# A nanobody at the surface of NusB

Our starting design is a nanobody, and the model cannot settle on where it sits against its target, the transcription antitermination protein NusB from Planctomycetota. Every structure and outcome we will look at comes from structure prediction, and none from an assay.

Here is the target: MKSIYRARRLTLQAMFCLDAQGNRVWNLIEEFISDSGESPEVISAARKFTREAFDNRAECDAILTRHAKHWDLNRLAMVDRNILRLAVQELRAGETPFKVIVTEAIKLAKEFSSAEAPRFINGILDAVAKEIRGETSKDDADNEIIDDLADTEDEIITDEED

And here is the starting nanobody: QVQLQESGGGLVQAGGSLRLSCAASGTISNVLLSGWYRQAPGKQREWVAGIFDNGTTFYADFVKGRFTISRDNAKNTVFLQMNSLKPEDTAVYYCNRLEYTGDGPGNPWGKGTQVTVSS

A model of the two together, with the target as the first chain:
């Protein structure tokens, strides 16, 4: 799964830049992705993810805000906010299984954010996934996302060669 | 914690050159992007050039081919070589950087360094 993480990693870096600097730096992040040294497949995926997450940012933020009972999107660490925006856009696009989306968001949080961020992000994405897929609010689906978090921790314990 | 200090500005005739430096001090963290901006009197601050942690560089169209950004990671210093200067390049030049640390936006703006290009 190295390619899917690398594309999302580049996308997070690009989105972080756009969030911090405004869309005036669009050409900058396109050069950053193109010159990253990643494979053409990874570069192509990162460009697509970045465009889609940026273009749909307002819709993703609206969804996230509906689930913000005890937090505020604009007061999150900027890296956490952009991990969530990417993941929500991927959930909305429906092209990637939700287990993969959540697992990759957790990996990004473990690499770039605080020790508390993985659990926080997992909880939010579980709720958002239920809303997007139109599932009822019964308890019977909660274990699947918790199981993904455990699997992600196992994967991260080992140093992986890229 | 991190302090940025711009230097190397001055007065130069059109067609001349200057080399700006941006030294960082204090606690060093992972930096995604270092950049140069400029602001002329009565105008908005605008992007000039940037360099990512992987060495990728970017330039605004109005400086392309004339300015070169570079970095010395051992000294935690970013440079802007400015050649073929024009009166339109007259501005205060600022550096800034964007860090991953989870704390949000990049560093506060410094005081900058004045560049004045006479005709």
């Amino acid at each position: 799964m190295k390619s899917i993480y690398r594309a999302r990693r580049l996308t997070l870096q690009a989105m972080f830049c756009l969030d911090a600097q405004g869309n005036r730096v669009w050409n900058l992040i396109e050069e950053f992705i193109s010159d990253s040294g990643e494979s053409p497949e990874v570069i192509s995926a990162a460009r697509k993810f970045t465009r889609e997450a940026f273009d749909n940012r307002a819709e993703c933020d609206a969804i996230l805000t509906r689930h913000a009972k005890h937090w505020d999107l604009n007061r999150l660490a900027m890296v956490d906010r952009n991990i969530l925006r990417l993941a929500v856009q991927e959930l909305r696009a429906g092209e990637t299984p939700f287990k993969v989306i959540v697992t990759e968001a957790i990996k990004l949080a473990k690499e770039f954010s605080s020790a508390e961020a993985p659990r926080f992000i997992n909880g939010i994405l579980d709720a958002v996934a239920k809303e997007i897929r139109g599932e009822t609010s019964k308890d019977d689906a909660d274990n699947e996302i918790i199981d993904d978090l455990a699997d992600t921790e196992d994967e991260i314990i080992t140093d992986e060669e890229d | 914690q991190v302090q940025l200090q711009e230097s190397g500005g001055g007065l130069v005739q059109a067609g001349g050159s200057l080399r700006l430096s941006c030294a960082a001090s204090g606690t060093i963290s992972n930096v995604l992007l270092s950049g140069w901006y400029r602001q002329a009197p009565g105008k908005q601050r605008e992007w000039v050039a940037g360099i990512f942690d992987n060495g990728t560089t970017f330039y605004a169209d109005f400086v392309k081919g004339r300015f070169t950004i570079s970095r010395d990671n051992a000294k935690n210093t970013v440079f802007l070589q400015m050649n073929s200067l024009k009166p339109e390049d007259t501005a205060v030049y600022y550096c800034n950087r964007l860090e991953y640390t989870g704390d949000g936006p990049g560093n506060p703006w410094g005081k900058g360094t004045q560049v004045t290009v006479s005709s």

We number residues sequentially along each chain, without an antibody numbering scheme. Mutations are always in the nanobody, and each trial is compared with the working design, meaning the best one so far.

## The CDR3 loop

Trial 1 is G102→D, in CDR3, and the result is expected to be a weaker binder. A flexible glycine gives way to a negative charge, but with no reliable placement before or after, we have no contacts to explain the loss.

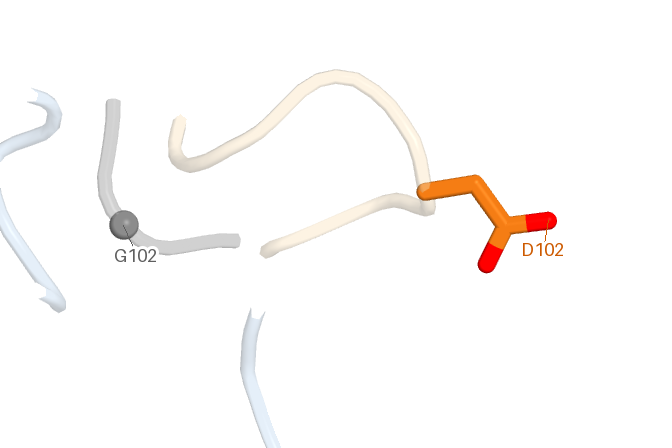
G102→D with no target residue near enough to draw; close-ups show old side chains in gray, new ones in orange and target residues in blue. Dashes in these pictures mark polar contacts in a single prediction; the text follows the consensus of the predictions, so the two can differ.

Trial 2 tries G102→F, which scores about level with the start. The new ring only grazes target A77, apparently too little to matter, so we keep the glycine.

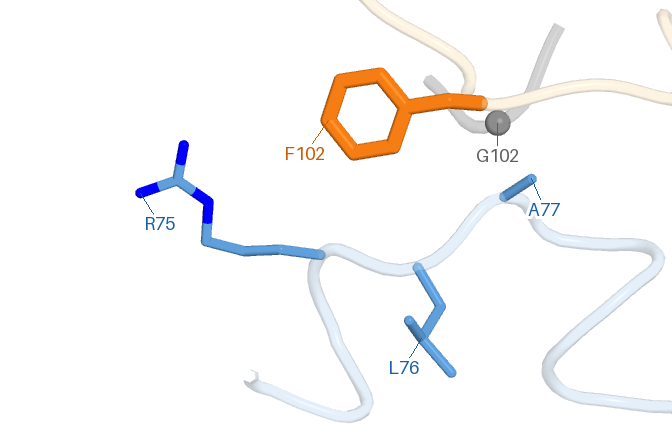
G102→F beside target R75, L76 and A77.

Trial 3 pairs two CDR3 mutations, L98→R/G104→L, and is inferior by the score. One trades a hydrophobic side chain for a positive charge, and the other adds bulk to the loop. The placement stays uncertain, and we cannot divide the blame.

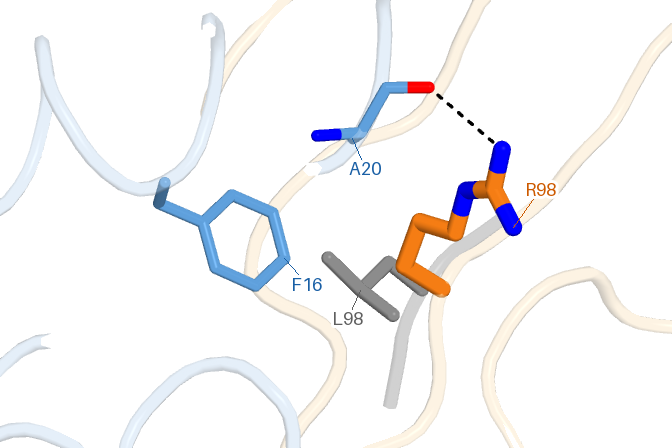
L98→R near target F16 and A20.

In trial 4, L98→E alone is expected to give a weaker binder. Again there is no dependable pose to read. Both signs of charge have now appeared here in losing variants, which hints at a preference for something nonpolar. The start remains our working design.

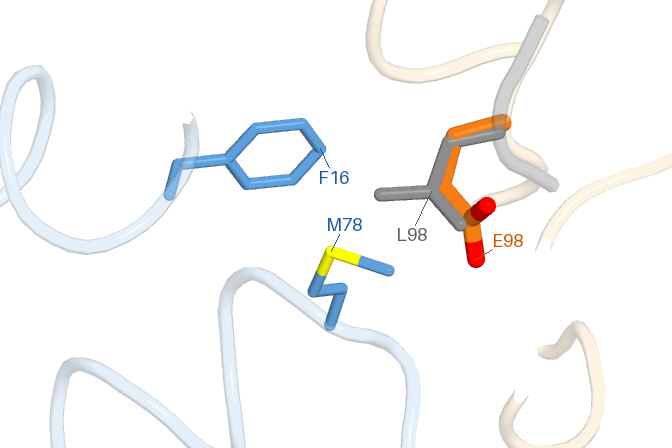
L98→E near target F16 and M78.

## The three loops and the target's helices

Trial 5 makes one mutation in each CDR, N30→R/F58→V/G104→P, and is expected to be a far stronger binder. Now we have a pose to read. In CDR1, R30 forms a salt bridge with target E111 and lies against target F112, although it also comes near the like charge of target R9. In CDR2, V58 rests on target L28 and E31. In CDR3, P104 meets target R75.

A charge pair, a smaller side chain and a stiffer loop could each help, but they arrive together, so the credit is shared. All three enter the working design.

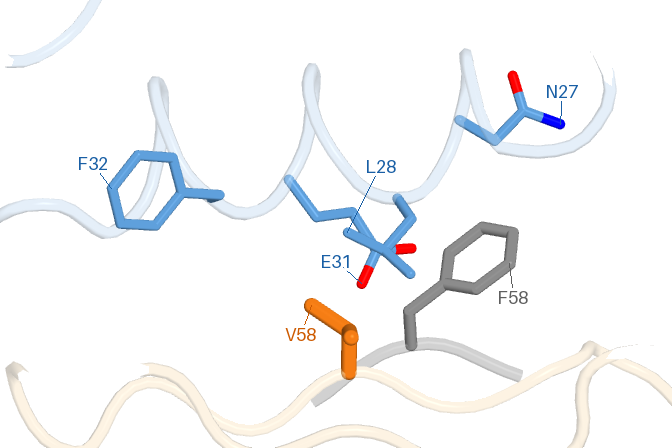
F58→V among target N27, L28, E31 and F32.

Trial 6, L98→A/Y100→K/G102→E, all in CDR3, is far inferior by the score. In the working design, L98 covers target F16, C17 and A20, while Y100 hydrogen-bonds to target Q13 and leans on target F112. G102 merely brushes target A77. After the mutations, the model can no longer place the nanobody reliably. Shrinking the leucine and replacing the ring with a charge plausibly leaves that hydrophobic surface poorly covered.

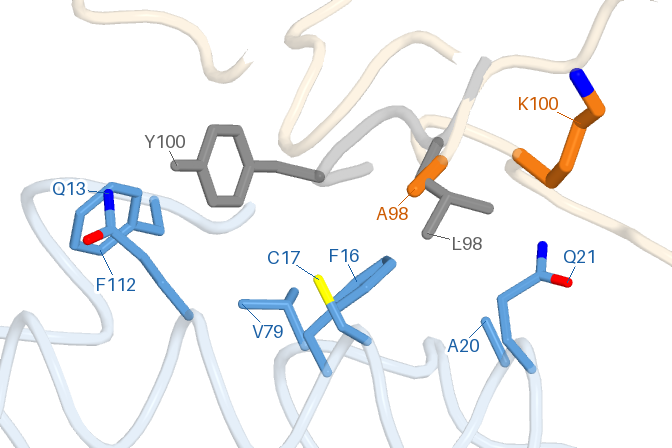
Y100→K and L98→A overlaid on the earlier pose, with target residues including Q13, F16, C17 and F112.

With trial 7, L33→H/F52→L/Y100→F, we expect a much weaker binder. Beforehand, L33 in CDR1 touches target L28, and F52 in CDR2 spans target C17, L28 and F32. Afterward, the pose is uncertain. These can look like mild substitutions, yet we have made one contact more polar, removed a ring from another, and deleted the hydroxyl that can bond to target Q13. Any of them could be responsible.

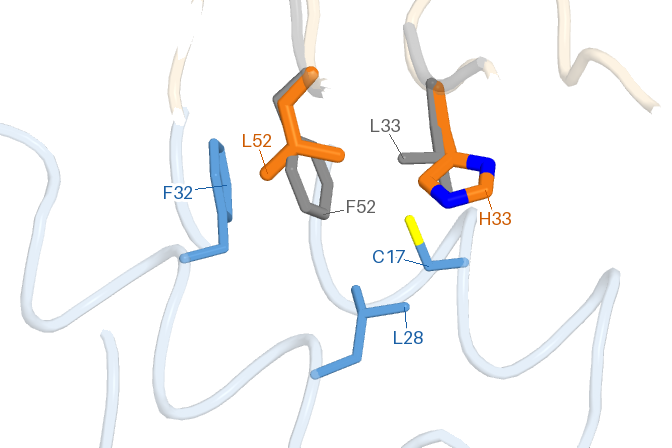
F52→L and L33→H overlaid on the earlier pose, with target C17, L28 and F32.

Trial 8 is L98→I, and its expected binding is essentially unchanged. Isoleucine keeps target F16, C17 and A20 and also reaches target Q21. Elsewhere, R30 gains a hydrogen bond to the backbone of target E111, and L33 reaches target C17. Notice that extra contacts need not bring an improvement. The site seems content with either hydrophobic side chain of this size, and we keep leucine.

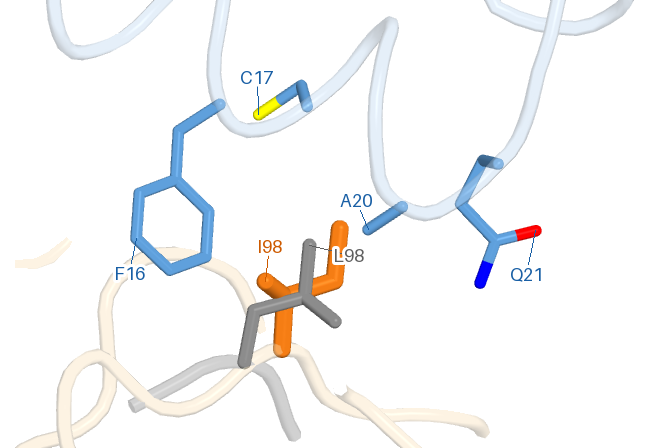
L98→I against target F16, C17, A20 and Q21.

Trial 9, T57→I/D103→P, is superior by the score. Neither original residue has a lasting contact with the target. In CDR2, the new I57 just skims target D35, and in CDR3, P103 still holds on to nothing, so the contacts do not explain the gain. Proline might restrict the loop usefully, or shedding a charge might help, but those are guesses. We carry both mutations forward.

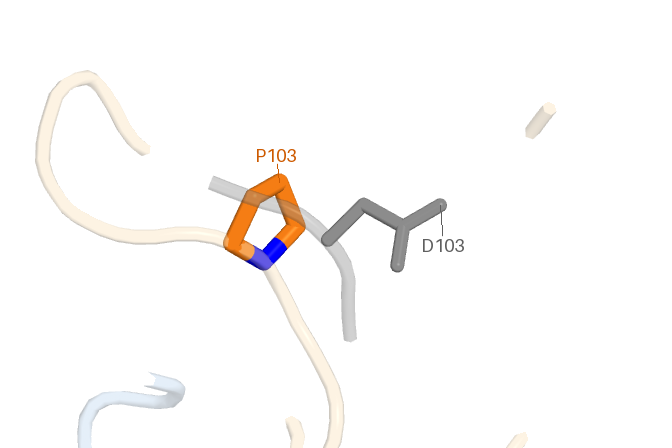
D103→P, with no target residue near enough to draw.

## CDR1, CDR2 and their neighbors

Trial 10 changes only R30→L, and we expect a weaker binder. Leucine preserves the contact with target F112 but cannot form the salt bridge with target E111. Because this mutation comes alone, we can reasonably infer that arginine contributes more than a nonpolar stalk and that its charge is useful here. R30 stays.

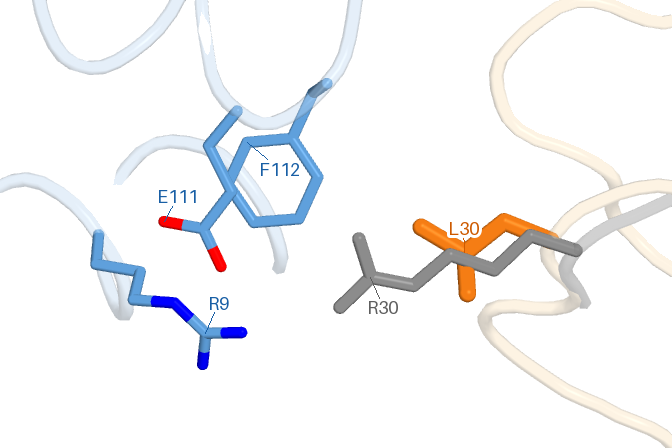
R30→L beside target R9, E111 and F112.

Trial 11, L32→N/F52→L, comes out far inferior by the score. The nanobody's L32, in CDR1, has been lying across target Q13, F16 and C17. Asparagine keeps F16 and hydrogen-bonds to the Q13 backbone, but gives up C17. At position 52, leucine retains none of the phenylalanine's three partners. Y100, meanwhile, picks up target F16 and loses its hydrogen bond to target Q13. The new polar contact seems poor compensation for so much lost packing.

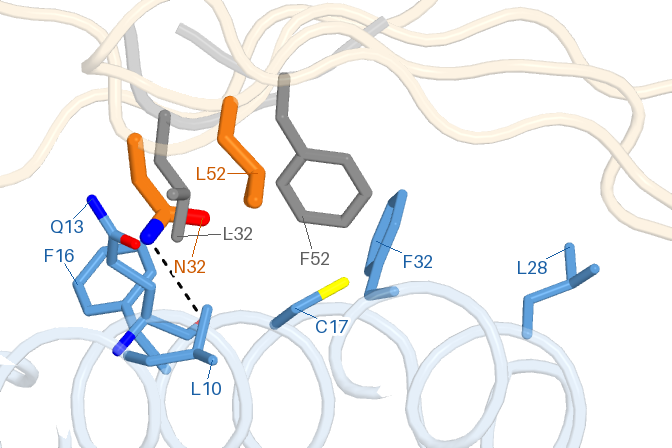
L32→N and F52→L, with target residues including Q13, F16, C17, L28 and F32.

For trial 12 we have F52→G/Y59→Q/Y100→W, expected to be a much weaker binder. Glycine leaves only a faint touch on target L28 where a ring used to sit. Position 59, in CDR2, has no steady partner in either form. W100 rests against target Q13, without the tyrosine's hydrogen bond or its contact with target F112.

The whole pose also shifts. R30 loses target E111 and F112, and L32 leaves target Q13 for target F32. L33 now meets target Q21, and framework W47 meets target R24. The nanobody finds other contacts, but they do not appear to replace what it gives up.

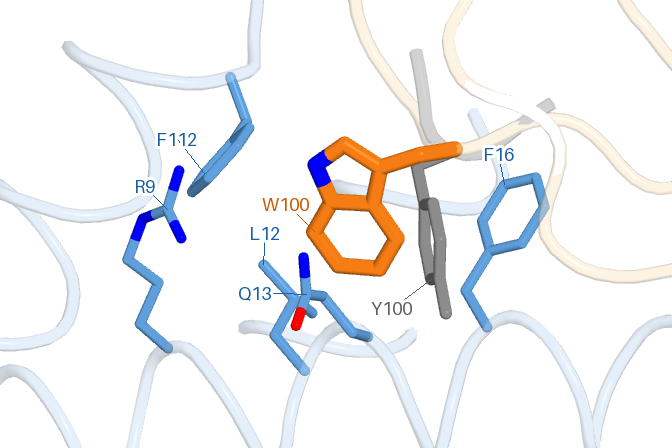
Y100→W, with the old binder overlaid on the new pose near target R9, L12, Q13, F16 and F112.

Trial 13 is the single mutation L33→D, and by the score it is far inferior. Leucine nestles against target L28, whereas aspartate only brushes target C17 and Q21. L32 also loses target C17, while P105 picks up target A20. The likely problem is that we remove a hydrophobic contact and put a charge, which prefers water, in its place. That would also fit the polar histidine in trial 7.

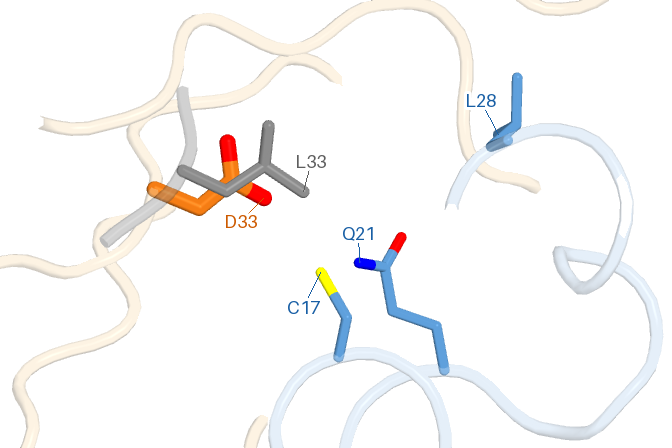
L33→D among target C17, Q21 and L28.

Trial 14, L32→H/P103→L, is expected to be a weaker binder. Histidine stays against target Q13 and F16 and bonds to the Q13 backbone but, like asparagine, loses target C17. L103 lightly touches target R75 through M78, where proline has no steady contact.

New backbone-to-backbone hydrogen bonds join Y100 to target V79 and G102 to target M78, and R30 bonds to the backbone of target E111. In CDR2, however, T56 comes away from target D35. The lost packing or the lost proline may outweigh those bonds, so the working design stands.

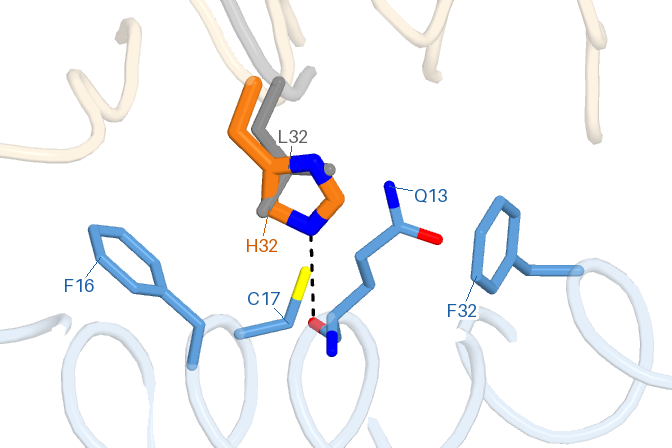
L32→H beside target Q13, F16, C17 and F32.

Next is trial 15, L32→I/T56→D, which is far inferior by the score. The model loses confidence in the pose. T56 normally lies against target F32 and D35, so aspartate would bring a negative charge up to an aromatic ring and another acid. Isoleucine also branches closer to the backbone than leucine and may fit less well against target Q13, F16 and C17. We cannot separate the two effects.

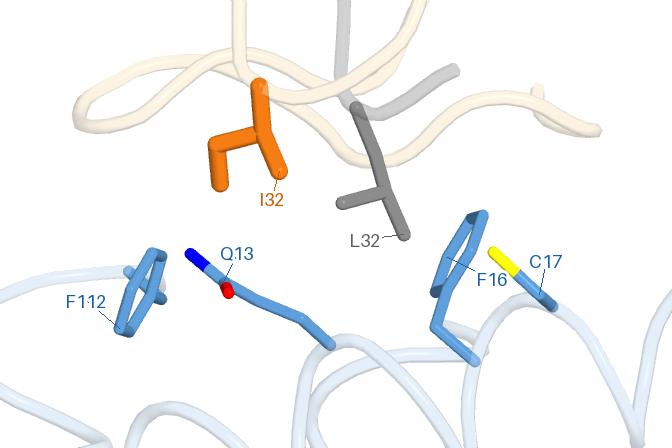
L32→I near target Q13, F16, C17 and F112.

Trial 16 combines T56→D/Y100→R, and our expectation is a far weaker binder. Once more, no reliable pose emerges. The possible repulsion from target D35 returns, and a flexible, charged side chain replaces the ring that links target Q13 and F112. Two heavy losses share D56, which makes it suspect, though it never appears alone.

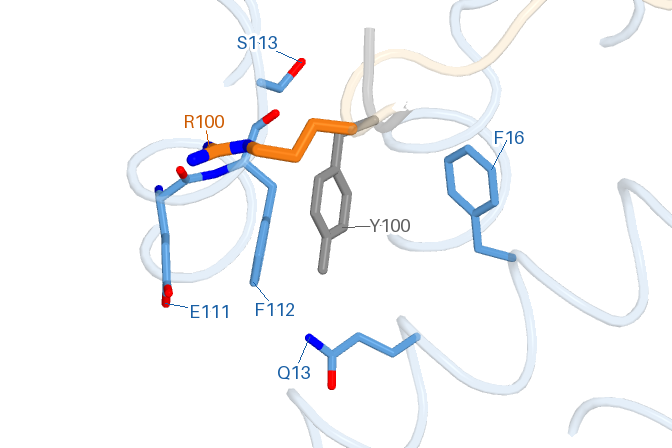
Y100→R overlaid on the earlier pose, with target Q13, F16, E111, F112 and S113.

In trial 17, L32→Y/F52→Y/D53→V is greatly inferior by the score, and the placement again becomes uncertain. Tyrosine may crowd the space L32 fills beside target Q13, F16 and C17. At position 52, it adds a hydroxyl among the largely nonpolar target C17, L28 and F32. D53, in CDR2, has only a glancing contact with target Q13, but we cannot clear its mutation either.

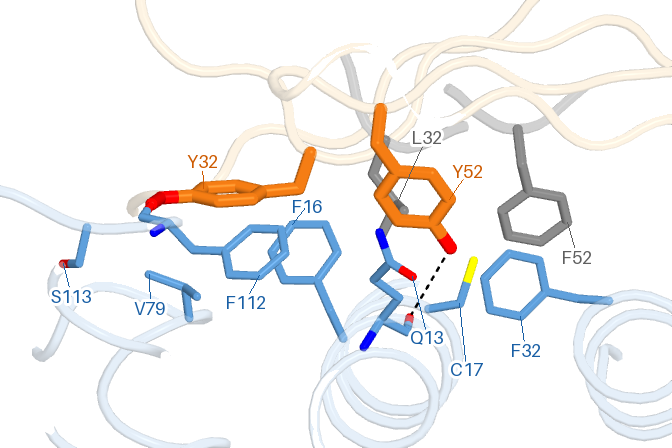
L32→Y and F52→Y, with target residues including Q13, F16, C17 and F32.

## The far end of CDR3

Trial 18 is P105→G, which is expected to make a stronger binder. Proline has no stable target contact, and glycine only skims target M78, so the contacts say little about why. Perhaps, after the prolines at 103 and 104, a flexible residue lets the loop settle more comfortably. We keep this mutation.

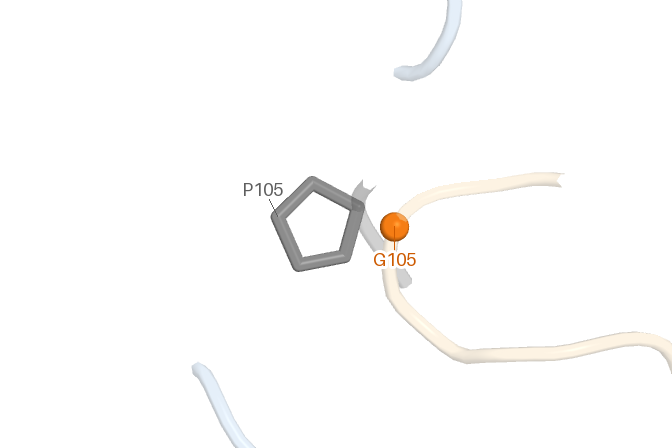
P105→G, with no target residue near enough to draw.

## The whole interface

That gives us the best design overall, carrying N30→R/T57→I/F58→V/D103→P/G104→P/P105→G. It is expected to be a far stronger binder than the start, and the model is confident about its interface.

Here is its sequence: QVQLQESGGGLVQAGGSLRLSCAASGTISRVLLSGWYRQAPGKQREWVAGIFDNGTIVYADFVKGRFTISRDNAKNTVFLQMNSLKPEDTAVYYCNRLEYTGPPGGNPWGKGTQVTVSS

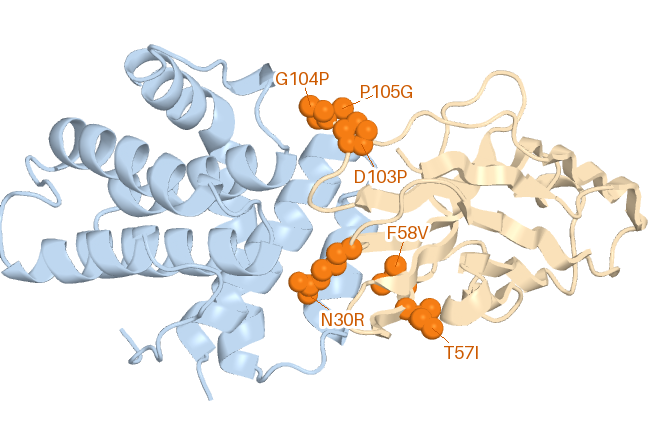
The final complex, with the target in pale blue, the nanobody in pale orange and the side chains that differ from the start as orange spheres.

So what does this target want? Above all, the predictions favor hydrophobic cover for two helical stretches. L32 and L98 lie over the one bearing target Q13, F16, C17 and A20, while L33, F52 and V58 meet the one bearing target L28 and F32, with F52 also reaching C17. Position 98 takes leucine or isoleucine, and leucine is favored at 33. Leucine at 32 and phenylalanine at 52 look worth keeping, although we only see them replaced alongside other mutations.

Around that center, the predictions favor well-matched polar groups. R30 pairs with target E111 and rests on target F112. Y100 offers a ring to target F112 and a hydrogen bond to target Q13, and the small, neutral T56 bonds to the backbone of target D35. The framework joins in, though no trial tests it: Y37 bonds to target Q21, R45's backbone bonds to target R24, and W47 lies on target V25, N27 and L28. K64 forms a salt bridge with target E31, despite the like charge of the nanobody's D61 nearby.

In CDR3, the favored run from 103 to 105 is proline, proline, glycine, with P104's backbone bonding to target R81. Finally, the predictions argue against charges at 33 or 98, against losing the arginine at 30 and, less directly, against an acid at 56 or trading hydrophobic packing for extra hydrogen bonds.